The target is the ribonuclease P protein component from Eubacteriales.

Target sequence: MIFSESLKKNQDFQSVYRAADSKANRYLVLYRLDNGLSKNRIGISVSKKVGNSVVRHHMCRLIRESYRLNEKSIKPGYDLVVVVRPLAKGRSYREIESALLHLMKLQDLYQELSSENQDEKDLNRND

Starting nanobody, numbered sequentially along its chain: EVQLLESGGGEVQPGGSLRLSCAASGFTFSSAIMSWYRQAPGKQREWVSTIYSGGIKDYAESVKGRFTISRDNAKNTLYLQMSSLRAEDTAVYYCATVIFRGGFLEIEDDDYWGQGTLVTVKP

Folding the sequences together gives this model.
């Protein structure tokens, strides 16, 4: 991921959950917390209720790839936790991506790509 | 330390009701995602129900309409109200929560579990 980090500490997961600022759809729950940073941190929760280890790693990969490919459309400054609901088992990439983006919009985290400068990276390279 | 202590199991006739409780400690209960699982003799443990910190609830198809999950954050207690019990509901019932350890590449199998409480529905 280019613009985000992994949420790594249990304390950080608990802080996001404690804020209880969440929306859900049929497949996912999305929690958010303003982190005061210029970047996002994301954690993914796939418990044993979703399936065995193979199923859980597959679901995590679908969420991770969906986030990575849409990362530019996500407002910065949030700690995010995506929780996979049991009905998500067996859903396709498109269904998971649609579910994730739907929650991003409900949480006011989605920003449609405008004519962003493709050279924004180059401006930062004038070091 | 995370601790989960189930109670309320027992013997019941078909069509009867029981209420299971799970006393929780060692974590912030109000922010936790809490679940019930069960394991019948000779079978794999199966998911029964989940309640999310925002109050959303999920149920396995086999228990929808018969079981109700709830929580009391003031008492740090998770509940499962079971109604219209059937012989196939006979199992050890477990309370569980997930404690997350990391980001994208650190999916942990650290679901914390209680010791279980036995529910027996007599034929």
């Amino acid at each position: 991921m280019i613009f985000s980090e992994s949420l790594k500490k249990n304390q950080d997961f608990q802080s996001v959950y404690r804020a209880a600022d969440s929306k859900a759809n049929r497949y996912l729950v999305l929690y958010r917390l303003d982190n005061g940073l210029s970047k996002n941190r994301i954690g993914i929760s796939v418990s044993k209720k979703v399936g065995n280890s193979v199923v859980r790693h597959h679901m995590c990969r679908l969420i991770r790839e969906s986030y990575r490919l849409n990362e530019k459309s996500i407002k910065p400054g949030y700690d995010l936790v995506v929780v996979v609901r049991p009905l998500a088992k067996g859903r396709s990439y498109r269904e998971i991506e649609s579910a994730l983006l739907h929650l991003m919009k409900l949480q006011d985290l989605y920003q449609e790509l405008s004519s962003e400068n493709q050279d924004e990276k180059d401006l930062n390279r004038n070091d | 330390e995370v601790q989960l202590l189930e109670s309320g199991g027992g013997e019941v006739q078909p069509g009867g009701s029981l209420r299971l409780s799970c006393a929780a400690s060692g974590f912030t209960f109000s922010s936790a995602i809490m679940s019930w699982y069960r394991q019948a003799p000779g079978k794999q443990r199966e998911w029964v129900s989940t309640i999310y910190s925002g109050g959303i609830k999920d149920y396995a198809e086999s228990v929808k309409g018969r079981f109700t999950i709830s929580r009391d954050n003031a008492k740090n207690t998770l509940y499962l109200q079971m109604s219209s019990l059937r012989a196939e509901d006979t199992a050890v019932y477990y309370c569980a929560t997930v404690i997350f350890r990391g980001g994208f590449l650190e999916i942990e199998d650290d679901d914390y579990w209680g010791q279980g409480t036995l529910v027996t529905v007599k034929p």

All structures and binding changes described here are computational predictions, not experimental observations.

The first mutant combines Ile56→Tyr in the binder's CDR2 with Phe104→Pro in CDR3 and is predicted to diminish binding. In the starting design, which remains our template, Ile56 rests against target Ala24. Phe104 lies among target Met1, Ile42, Ile44, Arg64 and Tyr67, and its backbone hydrogen-bonds to Ser6 and Arg64. The mutant cannot be placed reliably. Proline removes the aromatic ring and constrains the backbone, a plausible cause, though Tyr56 may also contribute.

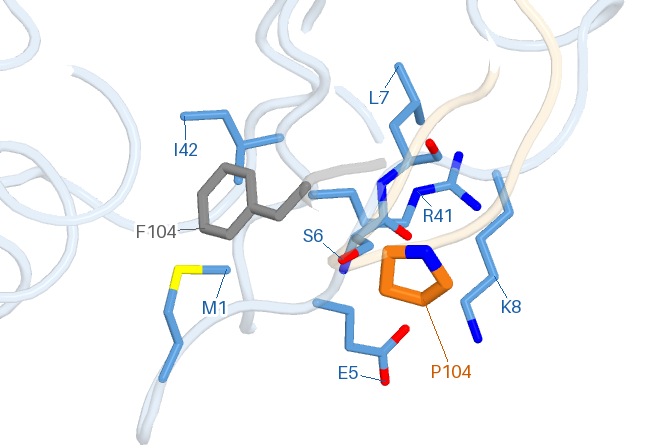
Phe104→Pro laid onto the template's pose near target Met1, Ser6 and Ile42, with the old side chain gray, the new one orange and target residues blue. Only one of the repeated predictions is pictured each time, with dashes for its possible hydrogen bonds; some don't hold up in repeat predictions, and the text doesn't count them.

Gly103→Asn in CDR3 is predicted to be tolerated, without benefit, so the template stays. Glycine only grazes target Ser6, Leu7 and Lys8, and asparagine does no more than brush Ser6 and Leu7. Its amide finds no partner.

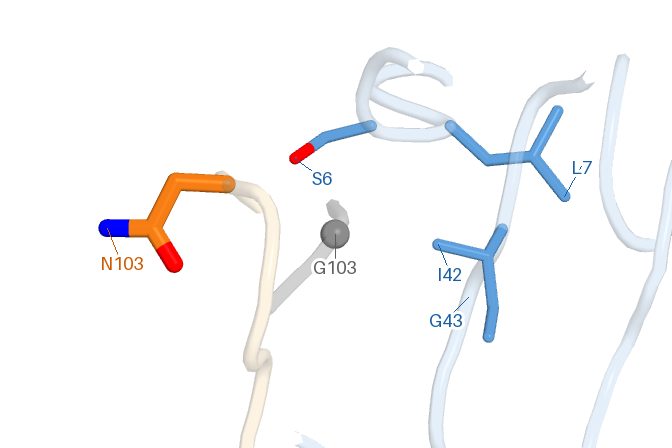
Gly103→Asn beside target Ser6, Leu7, Ile42 and Gly43.

Phe100→Ile with Gly102→Leu, both in CDR3, underperforms in silico and is dropped. The template's Phe100 lies against target Phe13, Tyr17 and Ser45, while Gly102 hydrogen-bonds backbone to backbone with target Lys8. The mutant has no dependable binding geometry. Either losing the ring or crowding a close backbone approach could be responsible.

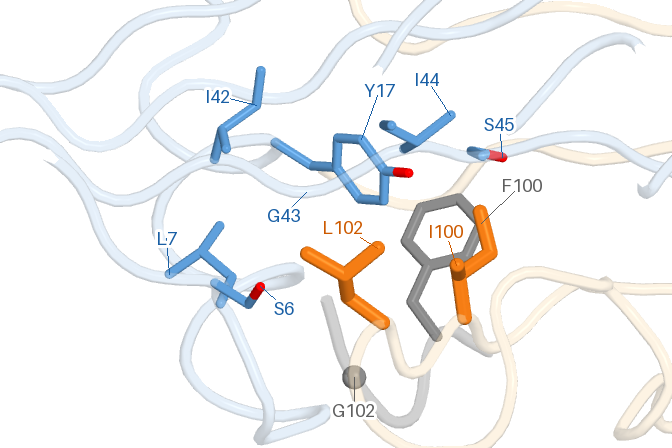
Phe100→Ile and Gly102→Leu among target Ser6, Tyr17, Ile44 and Ser45.

Pairing Asp58→Gly in CDR2 with Leu105→Ile in CDR3 is expected to hurt, and neither is kept. Asp58 forms a salt bridge with target Arg85, whereas Leu105 only skims target Arg64. The missing charge is the likelier cause, but the mutant's position is uncertain and the substitutions are not tested separately.

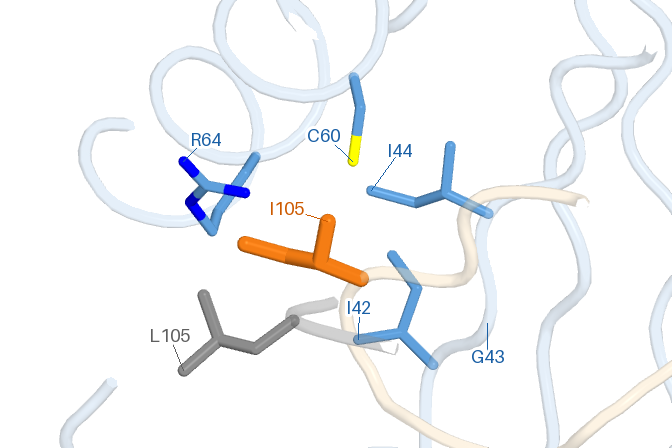
Leu105→Ile laid onto the template's pose near target Ile44, Cys60 and Arg64.

With Asp109→Pro in CDR3, predicted binding is about the same, and the template is retained. Aspartate lies against target Lys48 and pairs with Arg56, while proline touches target Ser47 instead. The binder's neighbouring Glu108 takes over the salt bridge to Arg56, which may offset the loss.

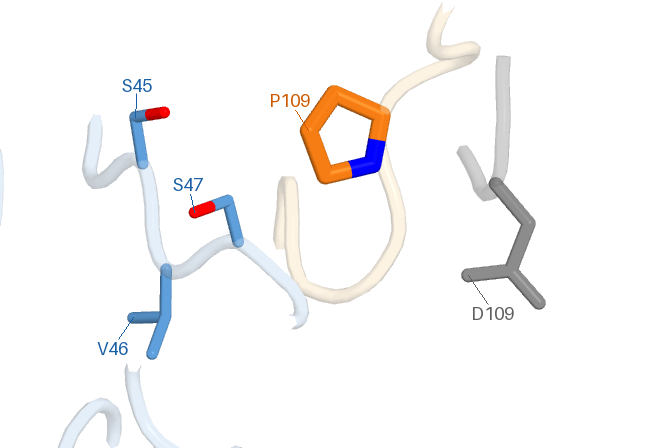
Asp109→Pro near target Ser45, Val46 and Ser47, with the old binder laid onto the new pose.

Val98→Glu with Ile107→Leu, both in CDR3, is predicted to boost binding greatly. Valine hardly reaches target Ser47. Glutamate lies against it, hydrogen-bonds to it and forms a salt bridge with target Lys49, a natural match for this polar, basic patch. Meanwhile, binder residue 107 shifts from target Cys60 to Val46 and Arg56. The new polar contacts are an attractive explanation, but the credit cannot be divided. Both substitutions enter the template.

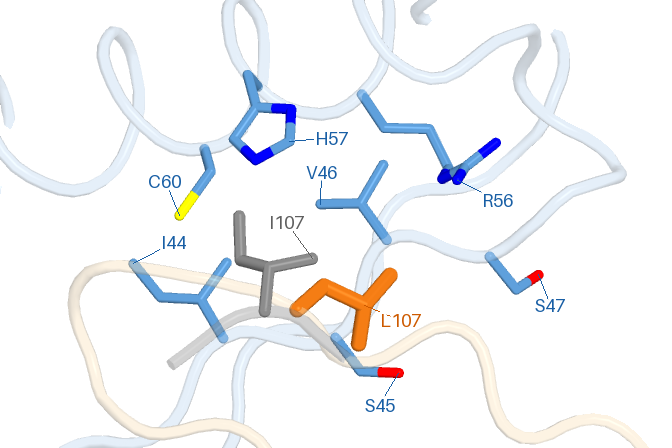
Ile107→Leu amid target Val46, Arg56, His57 and Cys60.

Ser31→Tyr in CDR1 performs on a par with this new template in silico and is not adopted. Both side chains contact target Tyr17 and Arg18, and tyrosine swaps a hydrogen bond to target Gln14 for one to Arg18. The exchange seems even, despite an added backbone hydrogen bond between binder Gly103 and target Ile44.

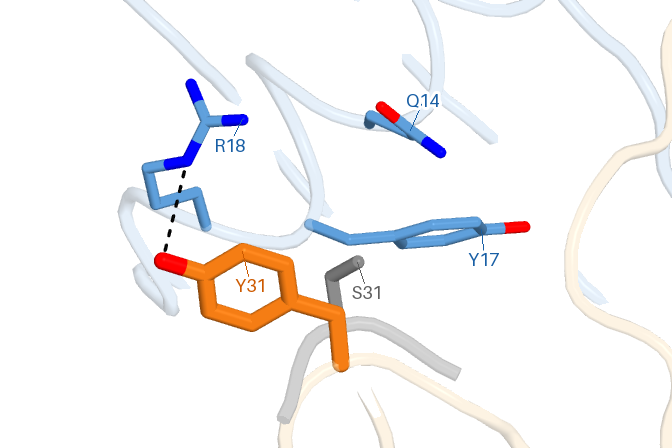
Ser31→Tyr against target Gln14, Tyr17 and Arg18.

Ile56→Val is expected neither to help nor to hurt, so isoleucine stays. It touches target Ala24 and Val29, while the shorter valine only brushes Ala24 and Arg85. That small hydrophobic contact apparently contributes little.

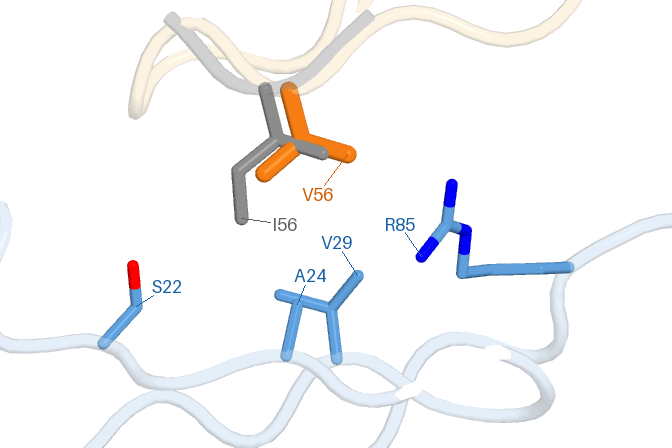
Ile56→Val near target Ala24, Val29 and Arg85.

Asp58→Glu is predicted to be severely damaging and is rejected. Aspartate pairs with target Arg85 and sits against Pro86, but with glutamate no convincing complex emerges. The charge is unchanged and the side chain is just one methylene longer, which suggests that this site depends on a precise reach. A conservative substitution need not be a harmless one.

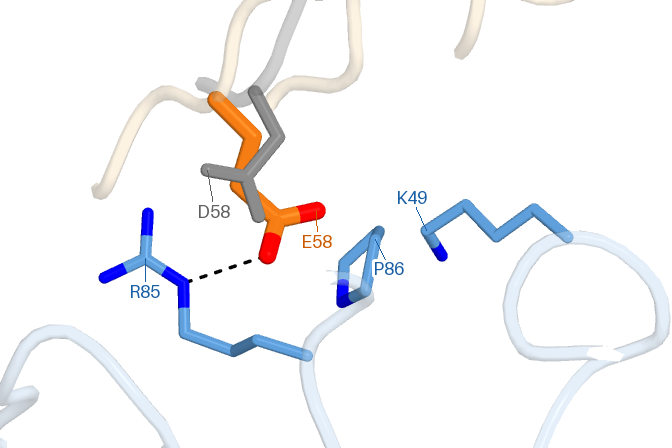
Asp58→Glu beside target Lys49, Arg85 and Pro86.

The mutant carrying Ser53→Trp in CDR2 and Glu98→Asn underperforms badly in silico and is discarded. In the template, Ser53 nestles against target Tyr17 and hydrogen-bonds to its backbone, while its own backbone bonds to target Tyr31. Glu98 engages target Ser47 and Lys49. Tryptophan may be too bulky, and asparagine cannot form the salt bridge, but without a trustworthy structure neither explanation is confirmed.

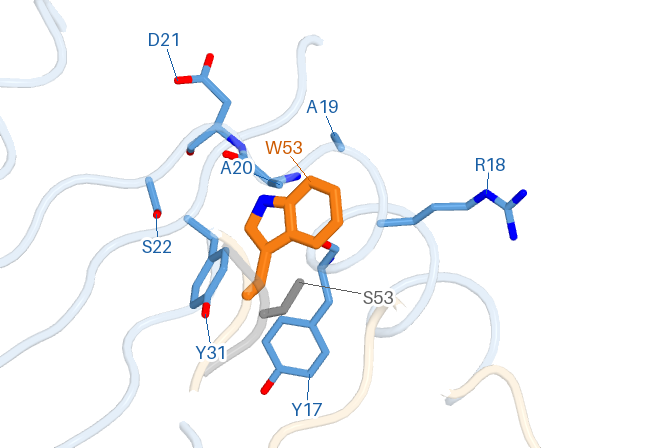
Ser53→Trp laid onto the template's pose near target Tyr17, Arg18 and Tyr31.

Leu105→Gly is predicted to be advantageous and joins the template. Leucine leans on target Arg64, which glycine scarcely reaches, so the benefit presumably arises elsewhere. Binder Glu98 gains a hydrogen bond to target Ser45, and binder Arg101 settles against target Ser47. There are apparent costs too: Arg101 approaches the like charge of target Arg56, and binder Phe104 loses touch with target Ile44. Glycine's flexibility may let CDR3 fit better overall.

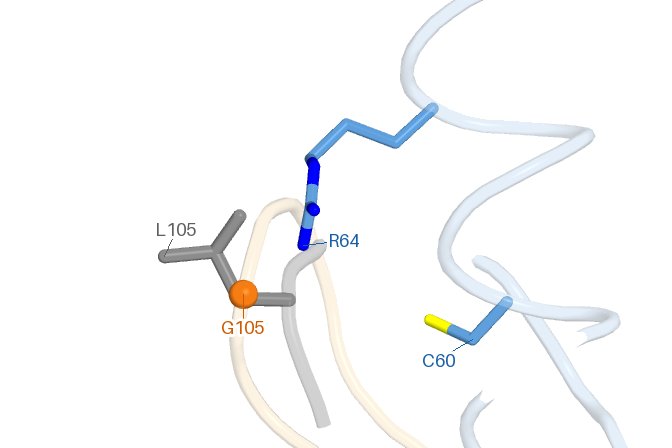
Leu105→Gly opposite target Cys60 and Arg64.

Gly54→Asn in CDR2 leaves predicted binding essentially unchanged and is not carried forward. Glycine grazes target Tyr31, whereas asparagine hydrogen-bonds to target Ser22. Binder Phe104 regains target Ile44, but the hydrogen bonds from Glu98 to target Ser45 and from Gly102 to the Ile44 backbone disappear. Gains and losses may simply cancel.

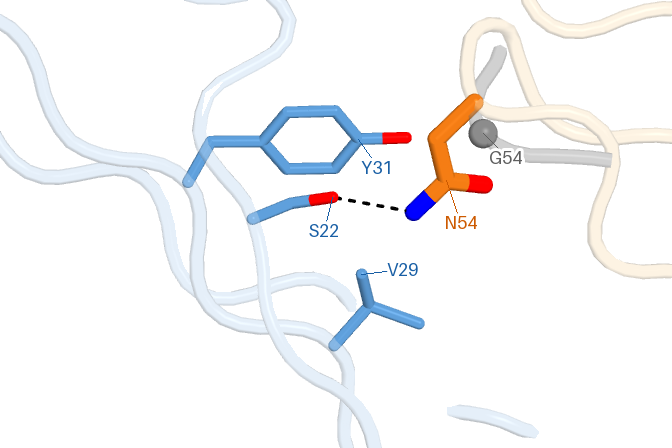
Gly54→Asn near target Ser22, Val29 and Tyr31.

Glu106→Asp in CDR3 is predicted to be neutral, and the template keeps glutamate. The salt bridge to target Lys8 is lost, as the shorter aspartate finds no lasting partner. Either that bridge is worth little, or renewed contact between binder Phe104 and target Ile44 compensates.

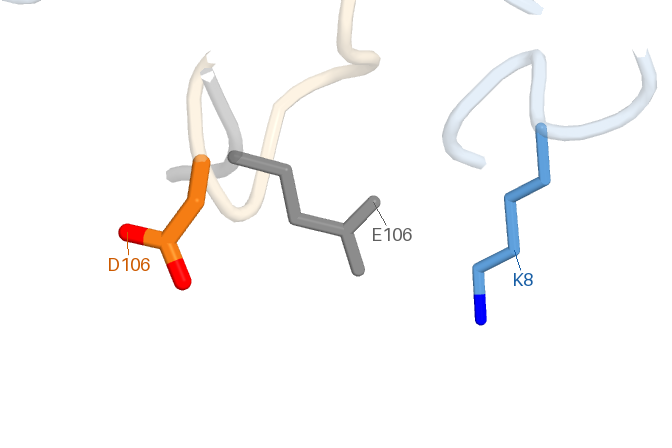
Glu106→Asp with target Lys8.

Tyr52→Pro in CDR2, together with Glu98→Asp, is predicted to diminish binding sharply, and the template stands. Tyr52 lies against target Val29, Lys49 and Val83, while Glu98 bonds to target Ser45, Ser47 and Lys49. Proline gives up the ring and may distort the loop, and aspartate may be too short to reach glutamate's partners. The mutant's placement is too uncertain to tell which matters more.

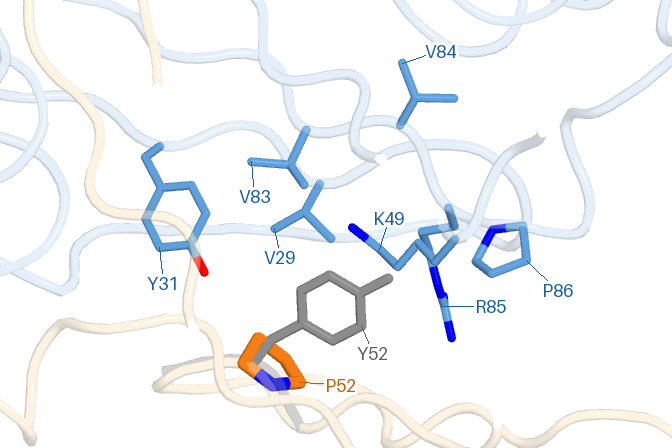
Tyr52→Pro laid onto the template's pose near target Val29, Lys49 and Val83.

Ile99→Met in CDR3 roughly matches the template in silico and is set aside. Isoleucine rests on target Asn10, while methionine only skims Asn10 and Gln14. Next door, binder Phe100 trades target Asn10 for Ser45, and Arg101 draws away from target Ser45 and Ser47. These particular contacts appear dispensable.

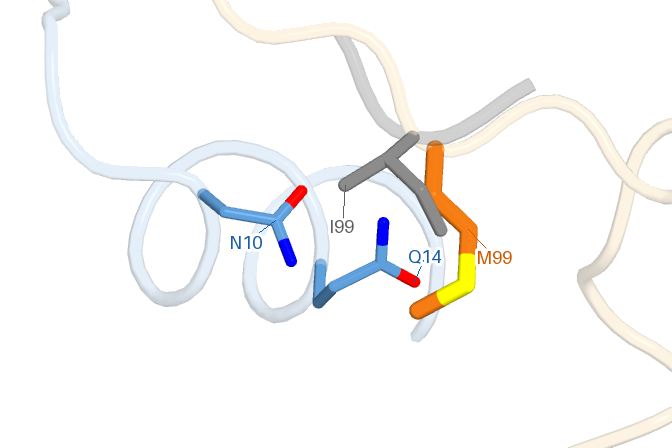
Ile99→Met beside target Asn10 and Gln14.

Asp109→Glu is expected to hurt, so aspartate stays. It forms salt bridges with both target Lys48 and Arg56, whereas glutamate merely brushes Lys48. Binder Glu98 also loses its hydrogen bond to target Ser45, though Leu107 gains contact with target Val46. The longer side chain probably misplaces the charge. Recall that proline here is tolerated in the starting design, where binder Glu108 takes over the pairing with Arg56; no such replacement appears this time.

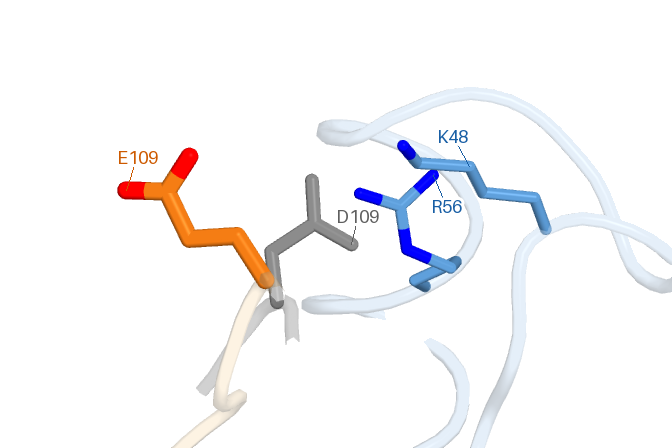
Asp109→Glu near target Lys48 and Arg56.

Combining Ser53→His with Glu98→Arg is predicted to be highly damaging, and neither is kept. The template's Ser53 hydrogen-bonds to target Tyr31, and Glu98 pairs with target Lys49 while bonding to Ser45 and Ser47. Arginine would put a positive charge beside that lysine, and histidine may crowd the serine's site. Repulsion is a reasonable guess, but the mutant yields no reliable complex and either substitution could be at fault.

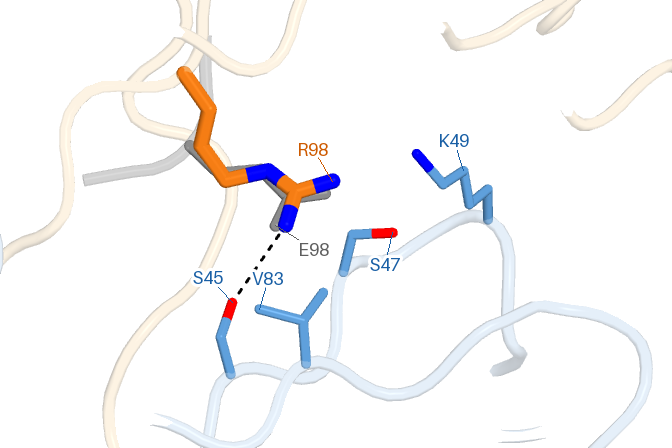
Glu98→Arg among target Ser45, Ser47, Lys49 and Val83.

The best design overall carries Val98→Glu, Leu105→Gly and Ile107→Leu. It far outperforms the starting nanobody in silico, and its interface is predicted with moderate confidence.

Final sequence: EVQLLESGGGEVQPGGSLRLSCAASGFTFSSAIMSWYRQAPGKQREWVSTIYSGGIKDYAESVKGRFTISRDNAKNTLYLQMSSLRAEDTAVYYCATEIFRGGFGELEDDDYWGQGTLVTVKP

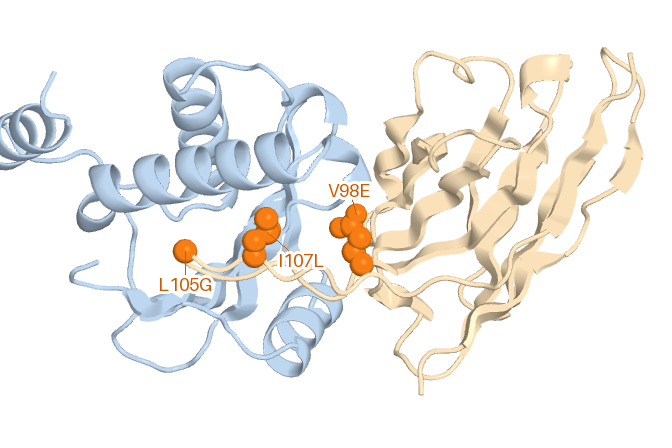
The whole final complex, with the target pale blue, the binder pale orange and Val98→Glu, Leu105→Gly and Ile107→Leu marked by orange spheres.

Against this target, the predictions favor acidic side chains placed precisely on a basic surface: binder Glu98 at target Ser45, Ser47 and Lys49, Asp58 at target Arg85, and Asp109 at target Lys48 and Arg56. They also favor keeping the binder's aromatic contacts, with Tyr52 on target Val29 and Val83, Phe100 on target Phe13, and Phe104 among target Met1, Ile42 and Tyr67. In CDR3, the preferred design has a flexible glycine at 105 and leucine at 107. The evidence for Glu98, Leu107 and the three rings comes only from paired substitutions, so their individual worth is inferred.

The predictions argue against lengthening binder Asp58 or Asp109 to glutamate. Less directly, they disfavor replacing Glu98, putting proline at 52 or 104, and adding bulk at 53 or 102. The single substitutions tried at binder positions 31, 54, 56, 99, 103 and 106 are predicted to be tolerated but to bring no gain.